Designing a Minibinder for FlgC

The target is the flagellar basal-body rod protein FlgC, from Pseudomonadota.

Target sequence: MQLSTNMSIQDVIAFGLKHEKARVEAASYNIAIANVALPHKDASSVLQVKTHPNFLNDIKNNVYLDNVANFKTRSAYEPNHPLADSKGMVFYPEINTATEMATLVSASRAYDANIRIFNSIKDMTAKAYEIGK

Starting minibinder: DDDDDDDDIVKRILKLLKKLLKKIKKVVKKLEESGDSSDEIIAELRKISKKLFDKMFDSLEDKISS

A model of the two together, with the target as the first chain:
């Protein structure tokens, strides 16, 4: 069983905070690149949040942004575009901006809730250490 | 409702998204003129995004913790 009760409450909250920040950035980036032309249909530009397979060993490095493998693209006929192929086609990431916007809002609110808790716990821990030194 | 939602995290993040869109437009326009590789364009866009969001998150975390 990989579930462990050895993680501190601070570790759980820090993981949640990092996860929601990554979700906010990934969603914002994906919305922003929705209309950025790709060099070819196979170029990877869409981001997703990933977790490290060995979550419990390194909480600082357990969440990161990576490119989506096998993402879909859409094409448009724009023969004068600098990135147009020999048939005049330009490729764009196929991004559902409504879904990304929903993720952006949800992650933003979760971040706000977590940052308030995280900073309160961090401040209390720092003060306790200072007192006990 | 408050007239000025300075503390609304969603509004702050949407404002940052708008700024990111403007910066991305400028970078794409410059690189289309040069004909540079789209991998370089994507790398630069990711760098811009990371810088903007890291700066905002660091500011929010410092402000609340102080």
């Amino acid at each position: 069983m990989q579930l462990s009760t050895n993680m501190s409450i601070q570790d759980v909250i820090a993981f949640g905070l990092k996860h929601e920040k990554a979700r906010v950035e990934a969603a914002s980036y994906n919305i922003a690149i929705a209309n950025v032309a790709l060099p070819h249909k196979d170029a990877s530009s869409v981001l997703q949040v990933k977790t490290h397979p060995n979550f419990l060993n390194d909480i600082k490095n357990n969440v990161y942004l990576d490119n989506v493998a096998n993402f879909k693209t859409r094409s448009a006929y724009e023969p004068n575009h600098p990135l147009a192929d020999s048939k005049g086609m330009v490729f764009y990431p196929e991004i559902n901006t409504a879904t990304e916007m929903a993720t952006l809002v949800s992650a933003s609110r979760a971040y706000d809730a977590n940052i308030r808790i995280f900073n309160s716990i961090k401040d209390m821990t720092a003060k306790a250490y200072e007192i006990g030194k | 409702d408050d007239d000025d939602d300075d503390d609304d995290i969603v509004k702050r993040i949407l404002k940052l998204l708008k700024k990111l869109l403007k910066k991305i437009k400028k970078v794409v326009k410059k690189l289309e003129e040069s004909g540079d590789s789209s991998d370089e364009i994507i790398a630069e866009l990711r760098k811009i995004s990371k810088k903007l969001f890291d700066k905002m998150f660091d500011s929010l975390e410092d402000k609340i913790s102080s």

Every structure and binding outcome here is an in silico prediction, and none is a measurement.

The first round changes binder residue 17, L17I, and the variant outperforms the starting design in silico. The leucine on the binder's first helix rests against target S28 and I31. Isoleucine keeps those neighbors and adds A32 as the binder shifts position. Its branch sits closer to the backbone, which may suit this shallow surface, though contacts also change elsewhere. L17I is carried forward.

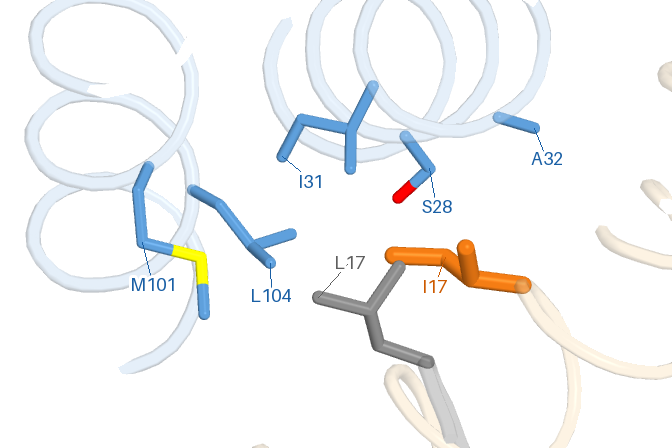
L17I near target S28, I31 and A32, with the old side chain gray, the new one orange and target residues blue. Dashes in these pictures mark polar contacts in a single prediction; a bond that most other predictions lack is treated as absent in the text.

Next comes R46S, on the second helix, and it is a far poorer predicted binder than the best design so far. The arginine hydrogen-bonds to the backbone of target L65. With serine, no reliable bound arrangement emerges. Such a short side chain probably cannot span the gap, and R46 stays.

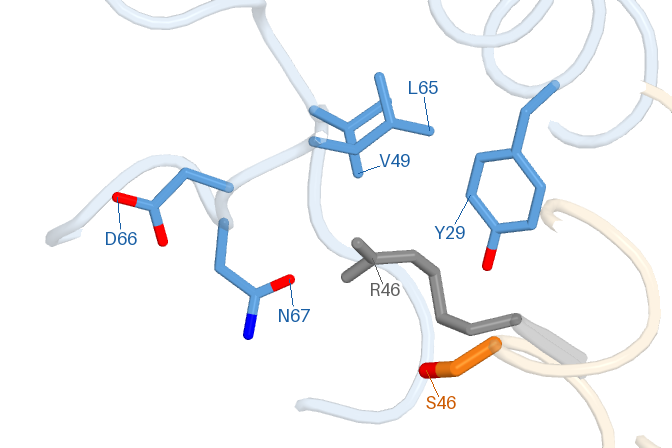
R46S laid onto the earlier pose, near target Y29, L65 and N67.

The pair D6P/I9R is computed to be favorable. Binder D6 has no lasting contact, and proline only grazes target D112. At position 9, isoleucine lies against target S108 and Y111, whereas arginine forms a salt bridge with D112, despite sitting near the positive R116. The binder moves, bringing its V10 onto target R109 and D112. The charge pairing is a plausible benefit, but the changes come together and share the credit. Both are kept.

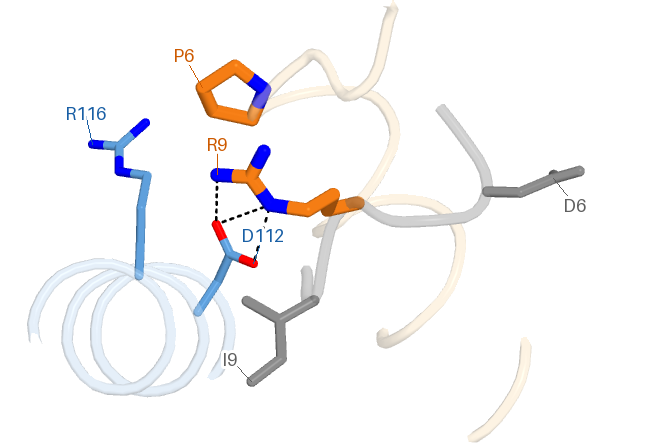
D6P/I9R beside target D112 and R116, with the old binder laid onto the new pose.

With D7E/K50R, predicted binding is essentially unchanged. Binder position 7 gives up its salt bridge to target R109. Arginine at 50 retains the backbone hydrogen bond to target E25 and also leans against that residue. Both substitutions preserve charge, and their small effects may cancel. Neither is adopted.

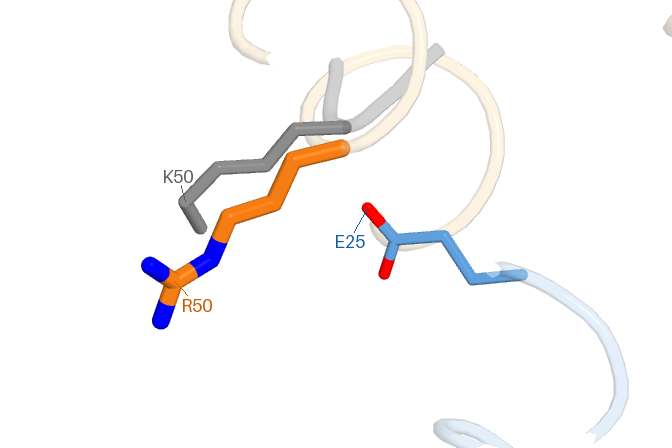
K50R beside target E25.

V28T/F53M underperforms badly in silico. Binder V28 only brushes target A32 and V36, while F53 covers V24, E25 and S28. The variant has no dependable docked structure. Replacing a broad, rigid ring with flexible methionine seems the likelier cause, although the more polar threonine may contribute. We set the pair aside.

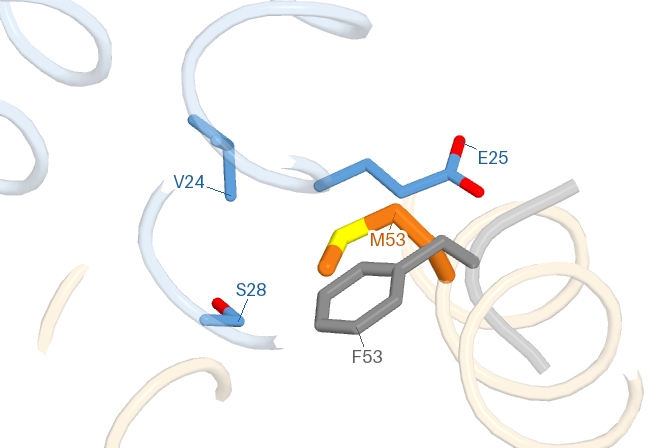
F53M near target V24, E25 and S28.

Now take R9H/E32A, which is computed to be strongly unfavorable. Histidine at binder position 9 hydrogen-bonds to target D112 and R116, but the salt bridge is gone. Alanine at 32 loses the glutamate's faint contact with target N35 and V36. A shorter, mostly neutral histidine may be a poor substitute for arginine opposite an aspartate, though this round cannot separate the changes. Both are dropped.

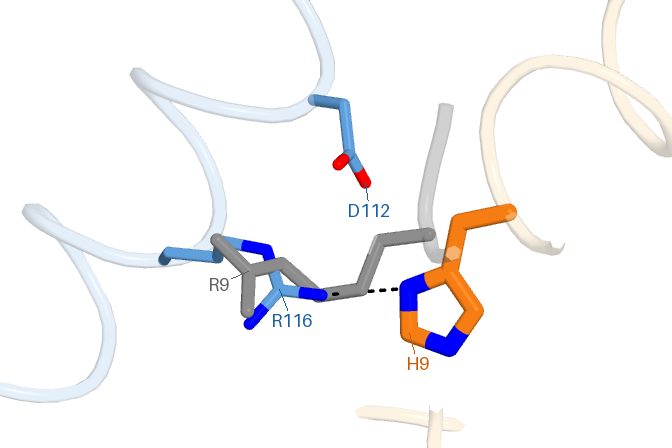
R9H beside target D112 and R116.

V10D/I13V gives a poorer predicted binder. Valine at 10 sits against target R109 and D112. Aspartate there finds a salt bridge with R116, but also puts negative charge beside D112. The smaller residue at 13 touches target D112 in place of Y111. Repulsion and lost aromatic packing could each outweigh the new bridge, and the binder keeps V10 and I13.

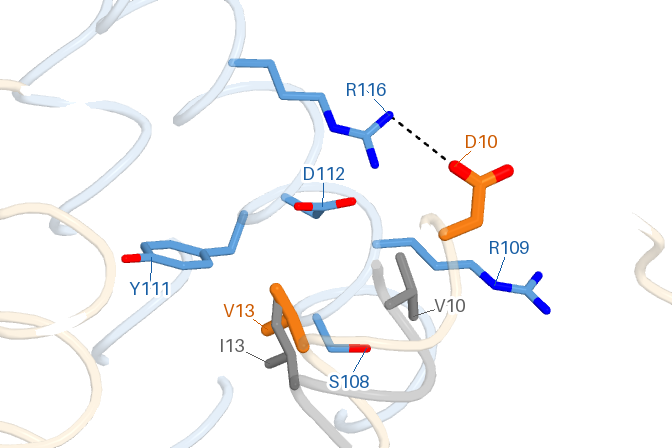
V10D/I13V among target R109, Y111, D112 and R116.

The following round tries I42K/S65M, and it outperforms the best design so far in silico. Isoleucine at 42 scarcely reaches target Y29 and L38, while lysine hydrogen-bonds to S45 and the backbone of A43. In the binder's tail, S65 just skims target K122. Methionine settles against target L17, I115 and F118, and its backbone hydrogen-bonds to K122. Each long side chain finds compatible partners, polar for lysine and hydrophobic for methionine, so either could help. Both go forward.

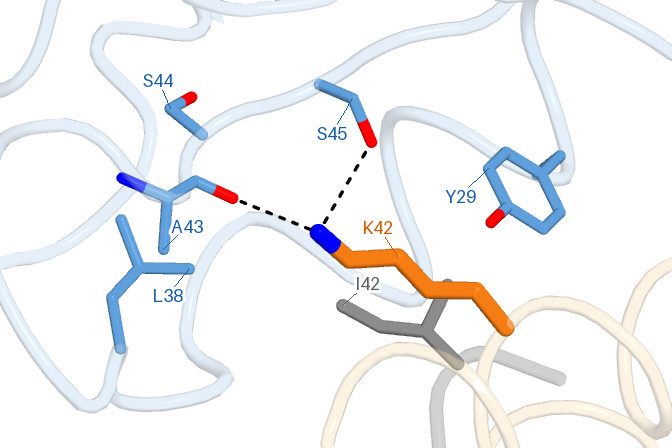
I42K near target Y29, L38, A43 and S45.

K42H alone leaves predicted binding about level. Histidine rests against target S45 without the lysine's hydrogen bonds to A43 and S45. Those bonds therefore look dispensable, which hints that methionine mattered more in the previous round. K42 remains.

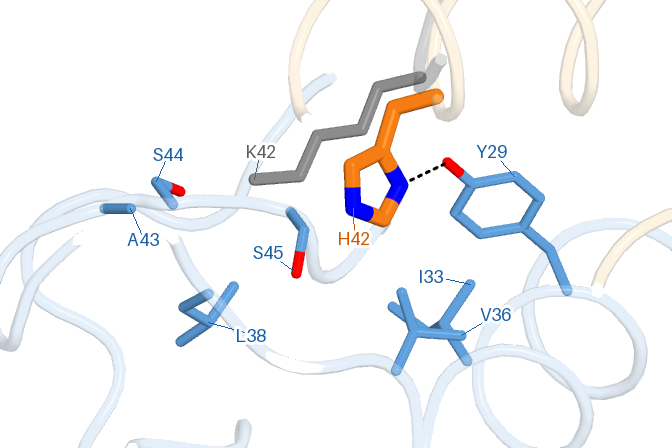
K42H near target A43, S44 and S45.

For L60Y, the computed effect is sharply unfavorable. The leucine on the second helix makes only light contact with target Y111. Tyrosine reaches I115 and hydrogen-bonds to N119, but the binder shifts and its K42 loses the bond to target A43. The larger ring may be accommodated only by disturbing the fit elsewhere. We retain L60.

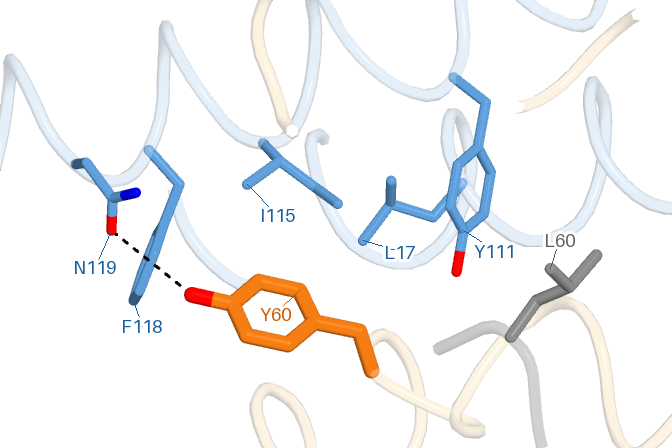
L60Y near target Y111, I115 and N119, with the old binder laid onto the new pose.

K42F/K50A performs much like the best design so far in silico. Phenylalanine trades the lysine's hydrogen bonds for packing against target I33, V36, L38 and S45, plus a backbone hydrogen bond to Y29. Alanine at 50 still bonds to target E25, since that interaction uses the binder's backbone. Position 42 appears to accept quite different chemistries, and a positive charge at 50 seems optional. The pair is not taken up.

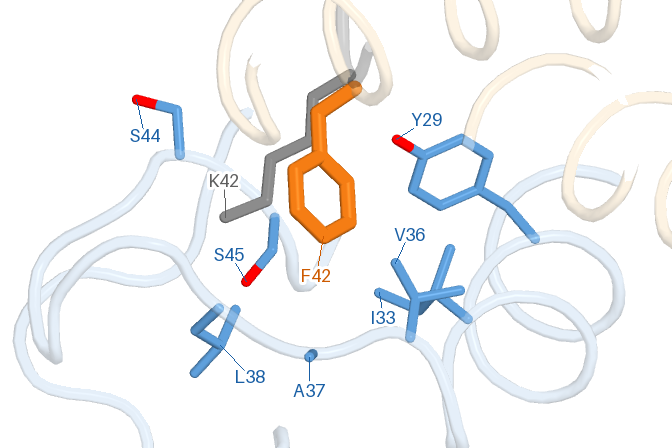
K42F among target Y29, I33, V36, L38 and S45.

Then we have L14Q/F57V, a much poorer predicted binder. Binder L14 lies across target L104, V105 and S108, and F57 fits against K21, V24 and Y111. After the changes, no credible pose is found. One hydrophobic contact turns polar and another loses its ring, so either helix may have lost its footing. Both changes are discarded.

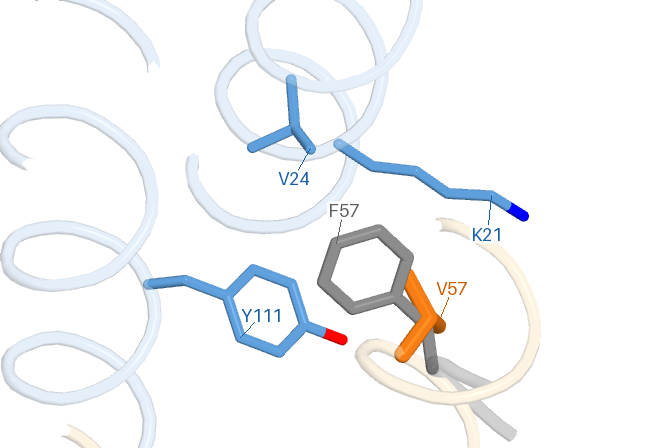
F57V near target K21, V24 and Y111.

E32Q/I64F is computed to be favorable. Glutamate at 32 packs against target V36, while neutral glutamine lightly touches N35, V36 and A37. Phenylalanine at 64 keeps the isoleucine's contact with target I115 and its backbone hydrogen bond to N119. Elsewhere, binder I41 gains target V36 and K42 gains I33. Removing a charge beside valine or broadening the surface against I115 might help, but the contacts offer no clear explanation. The pair joins the design.

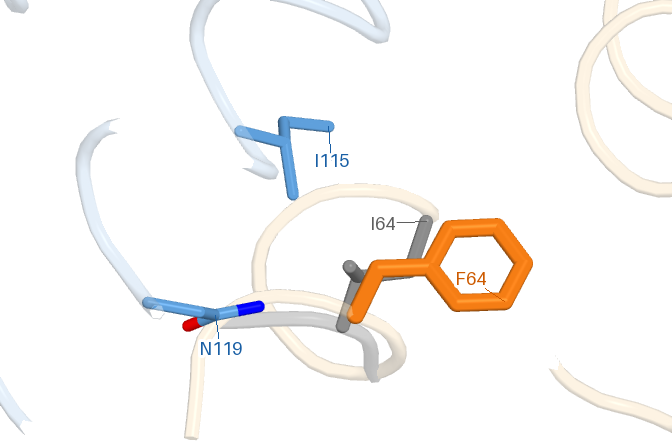
I64F beside target I115 and N119.

L14E/F64Y makes no appreciable difference in silico. Glutamate at 14 leaves target L104, V105 and S108 for a salt bridge with R109. Tyrosine at 64 keeps the backbone bond to target N119 but loses I115. The bridge may compensate for lost packing. This tolerance at 14 also casts suspicion on F57V in the earlier L14Q/F57V round, without settling the matter. The binder keeps L14 and F64.

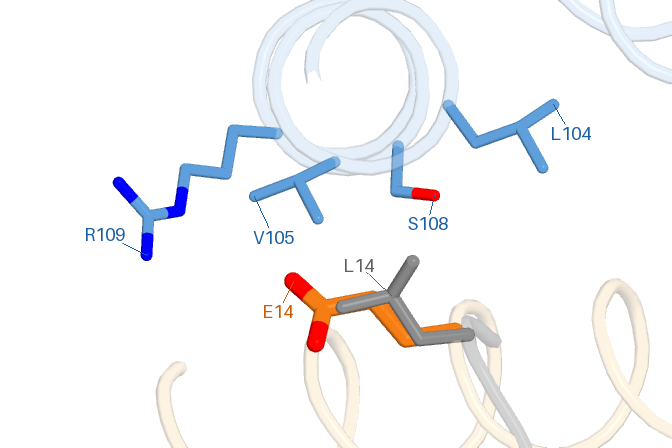
L14E near target L104, V105, S108 and R109.

The single change K50D underperforms by a wide margin in silico. The backbone hydrogen bond to target E25 disappears, and aspartate places its negative charge close to that glutamate. The binder shifts, losing contacts with target S108, V36 and A43. Since arginine and alanine were tolerated in their rounds, repulsion is a likelier explanation than the missing positive charge. K50 stays.

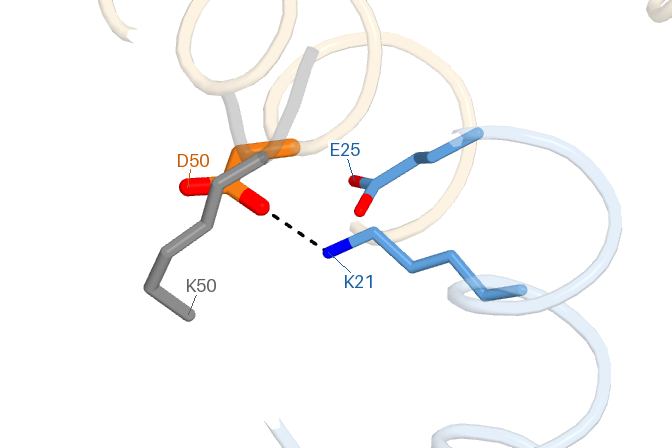
K50D near target K21 and E25, with the old binder laid onto the new pose.

With K18W/R46L, we get a poorer predicted binder. Tryptophan at 18 packs against target M101, which lysine hardly reaches. Leucine at 46 keeps target L47 and adds Y29, but cannot hydrogen-bond to the backbone of L65. Serine lacks the arginine's long polar reach too, so both results point to the value of that bond, though tryptophan may share the blame here. Neither change is kept.

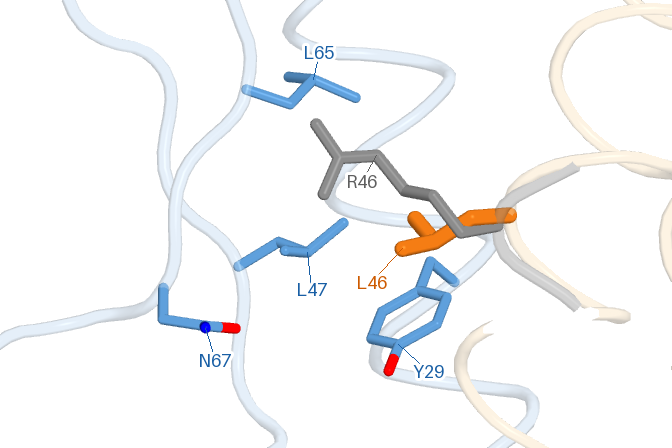
R46L among target Y29, L47, L65 and N67.

L21F/F53S is computed to be highly unfavorable. At binder position 21, phenylalanine keeps target I31 and exchanges S28 for M101. Serine at 53 hydrogen-bonds to the backbone of target K21 and touches V24 and E25, but no longer covers S28. Both variants that remove the F53 ring fare very poorly, suggesting that its shape matters, although each carries a second change. We leave this pair behind.

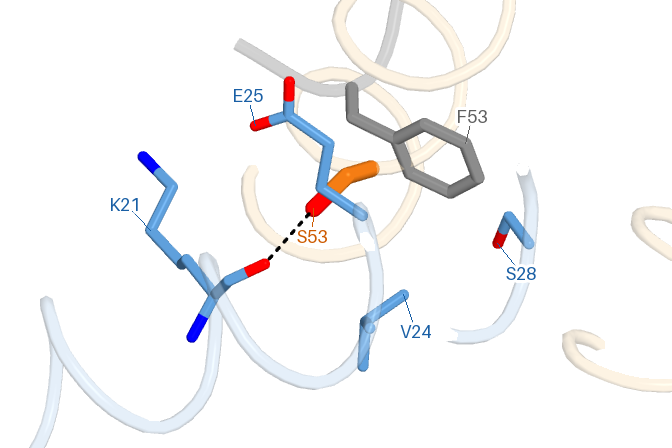
F53S near target K21, V24, E25 and S28.

K42Q/K50E underperforms in silico. Glutamine at 42 only rests on target S45, losing the lysine's hydrogen bonds and its packing with Y29 and I33. Glutamate at 50 preserves the backbone bond to target E25. Given the tolerance at 42, the acid is the likelier culprit, and its longer side chain may avoid E25 more easily than aspartate does. That remains an inference, and neither change is adopted.

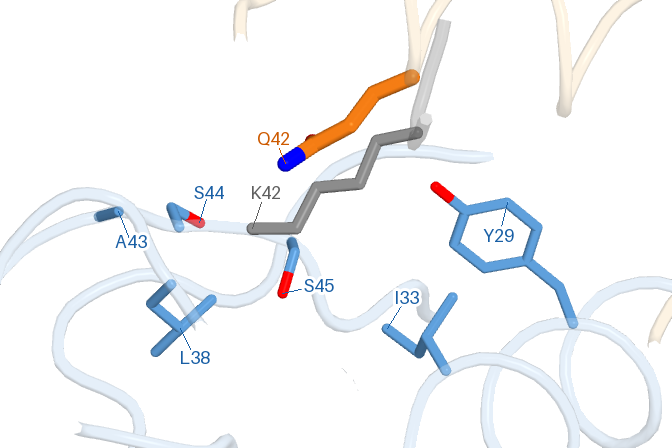
K42Q near target Y29, I33, A43 and S45.

The overall best design carries D6P/I9R/L17I/E32Q/I42K/I64F/S65M. It is a far better predicted binder than the starting design, with a confidently modelled interface.

Final sequence: DDDDDPDDRVKRILKLIKKLLKKIKKVVKKLQESGDSSDEIKAELRKISKKLFDKMFDSLEDKFMS

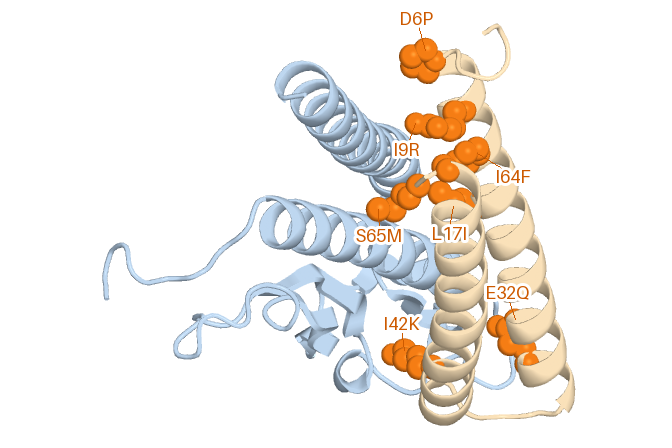
The final complex, with the target pale blue, the binder pale orange and side chains that differ from the start shown as orange spheres.

So what does FlgC want from a binder? The predictions favor a hydrophobic face on both helices. On the first, binder V10, I13, I17 and L21 follow the target surface from D112 and Y111 across to V24 and I31. On the second, they favor aromatic rings at binder positions 53 and 57, around target V24, S28 and Y111. Toward the tail, the preferred design has F64 and M65 covering the patch formed by target L17, I115 and F118, though each arrived with another change.

Around that core, the predictions favor arginine at binder position 9, opposite target D112, and at 46, reaching the backbone of target L65. Binder E61 pairs with target K21 in both the starting and final designs, but was never varied. Positions 14 and 42 appear more forgiving. The changes to avoid, on this computed evidence, are an acid at binder position 50 beside target E25, a short side chain at 46, tyrosine at 60, and probably an acid at 10 or the loss of the ring at 53 or 57.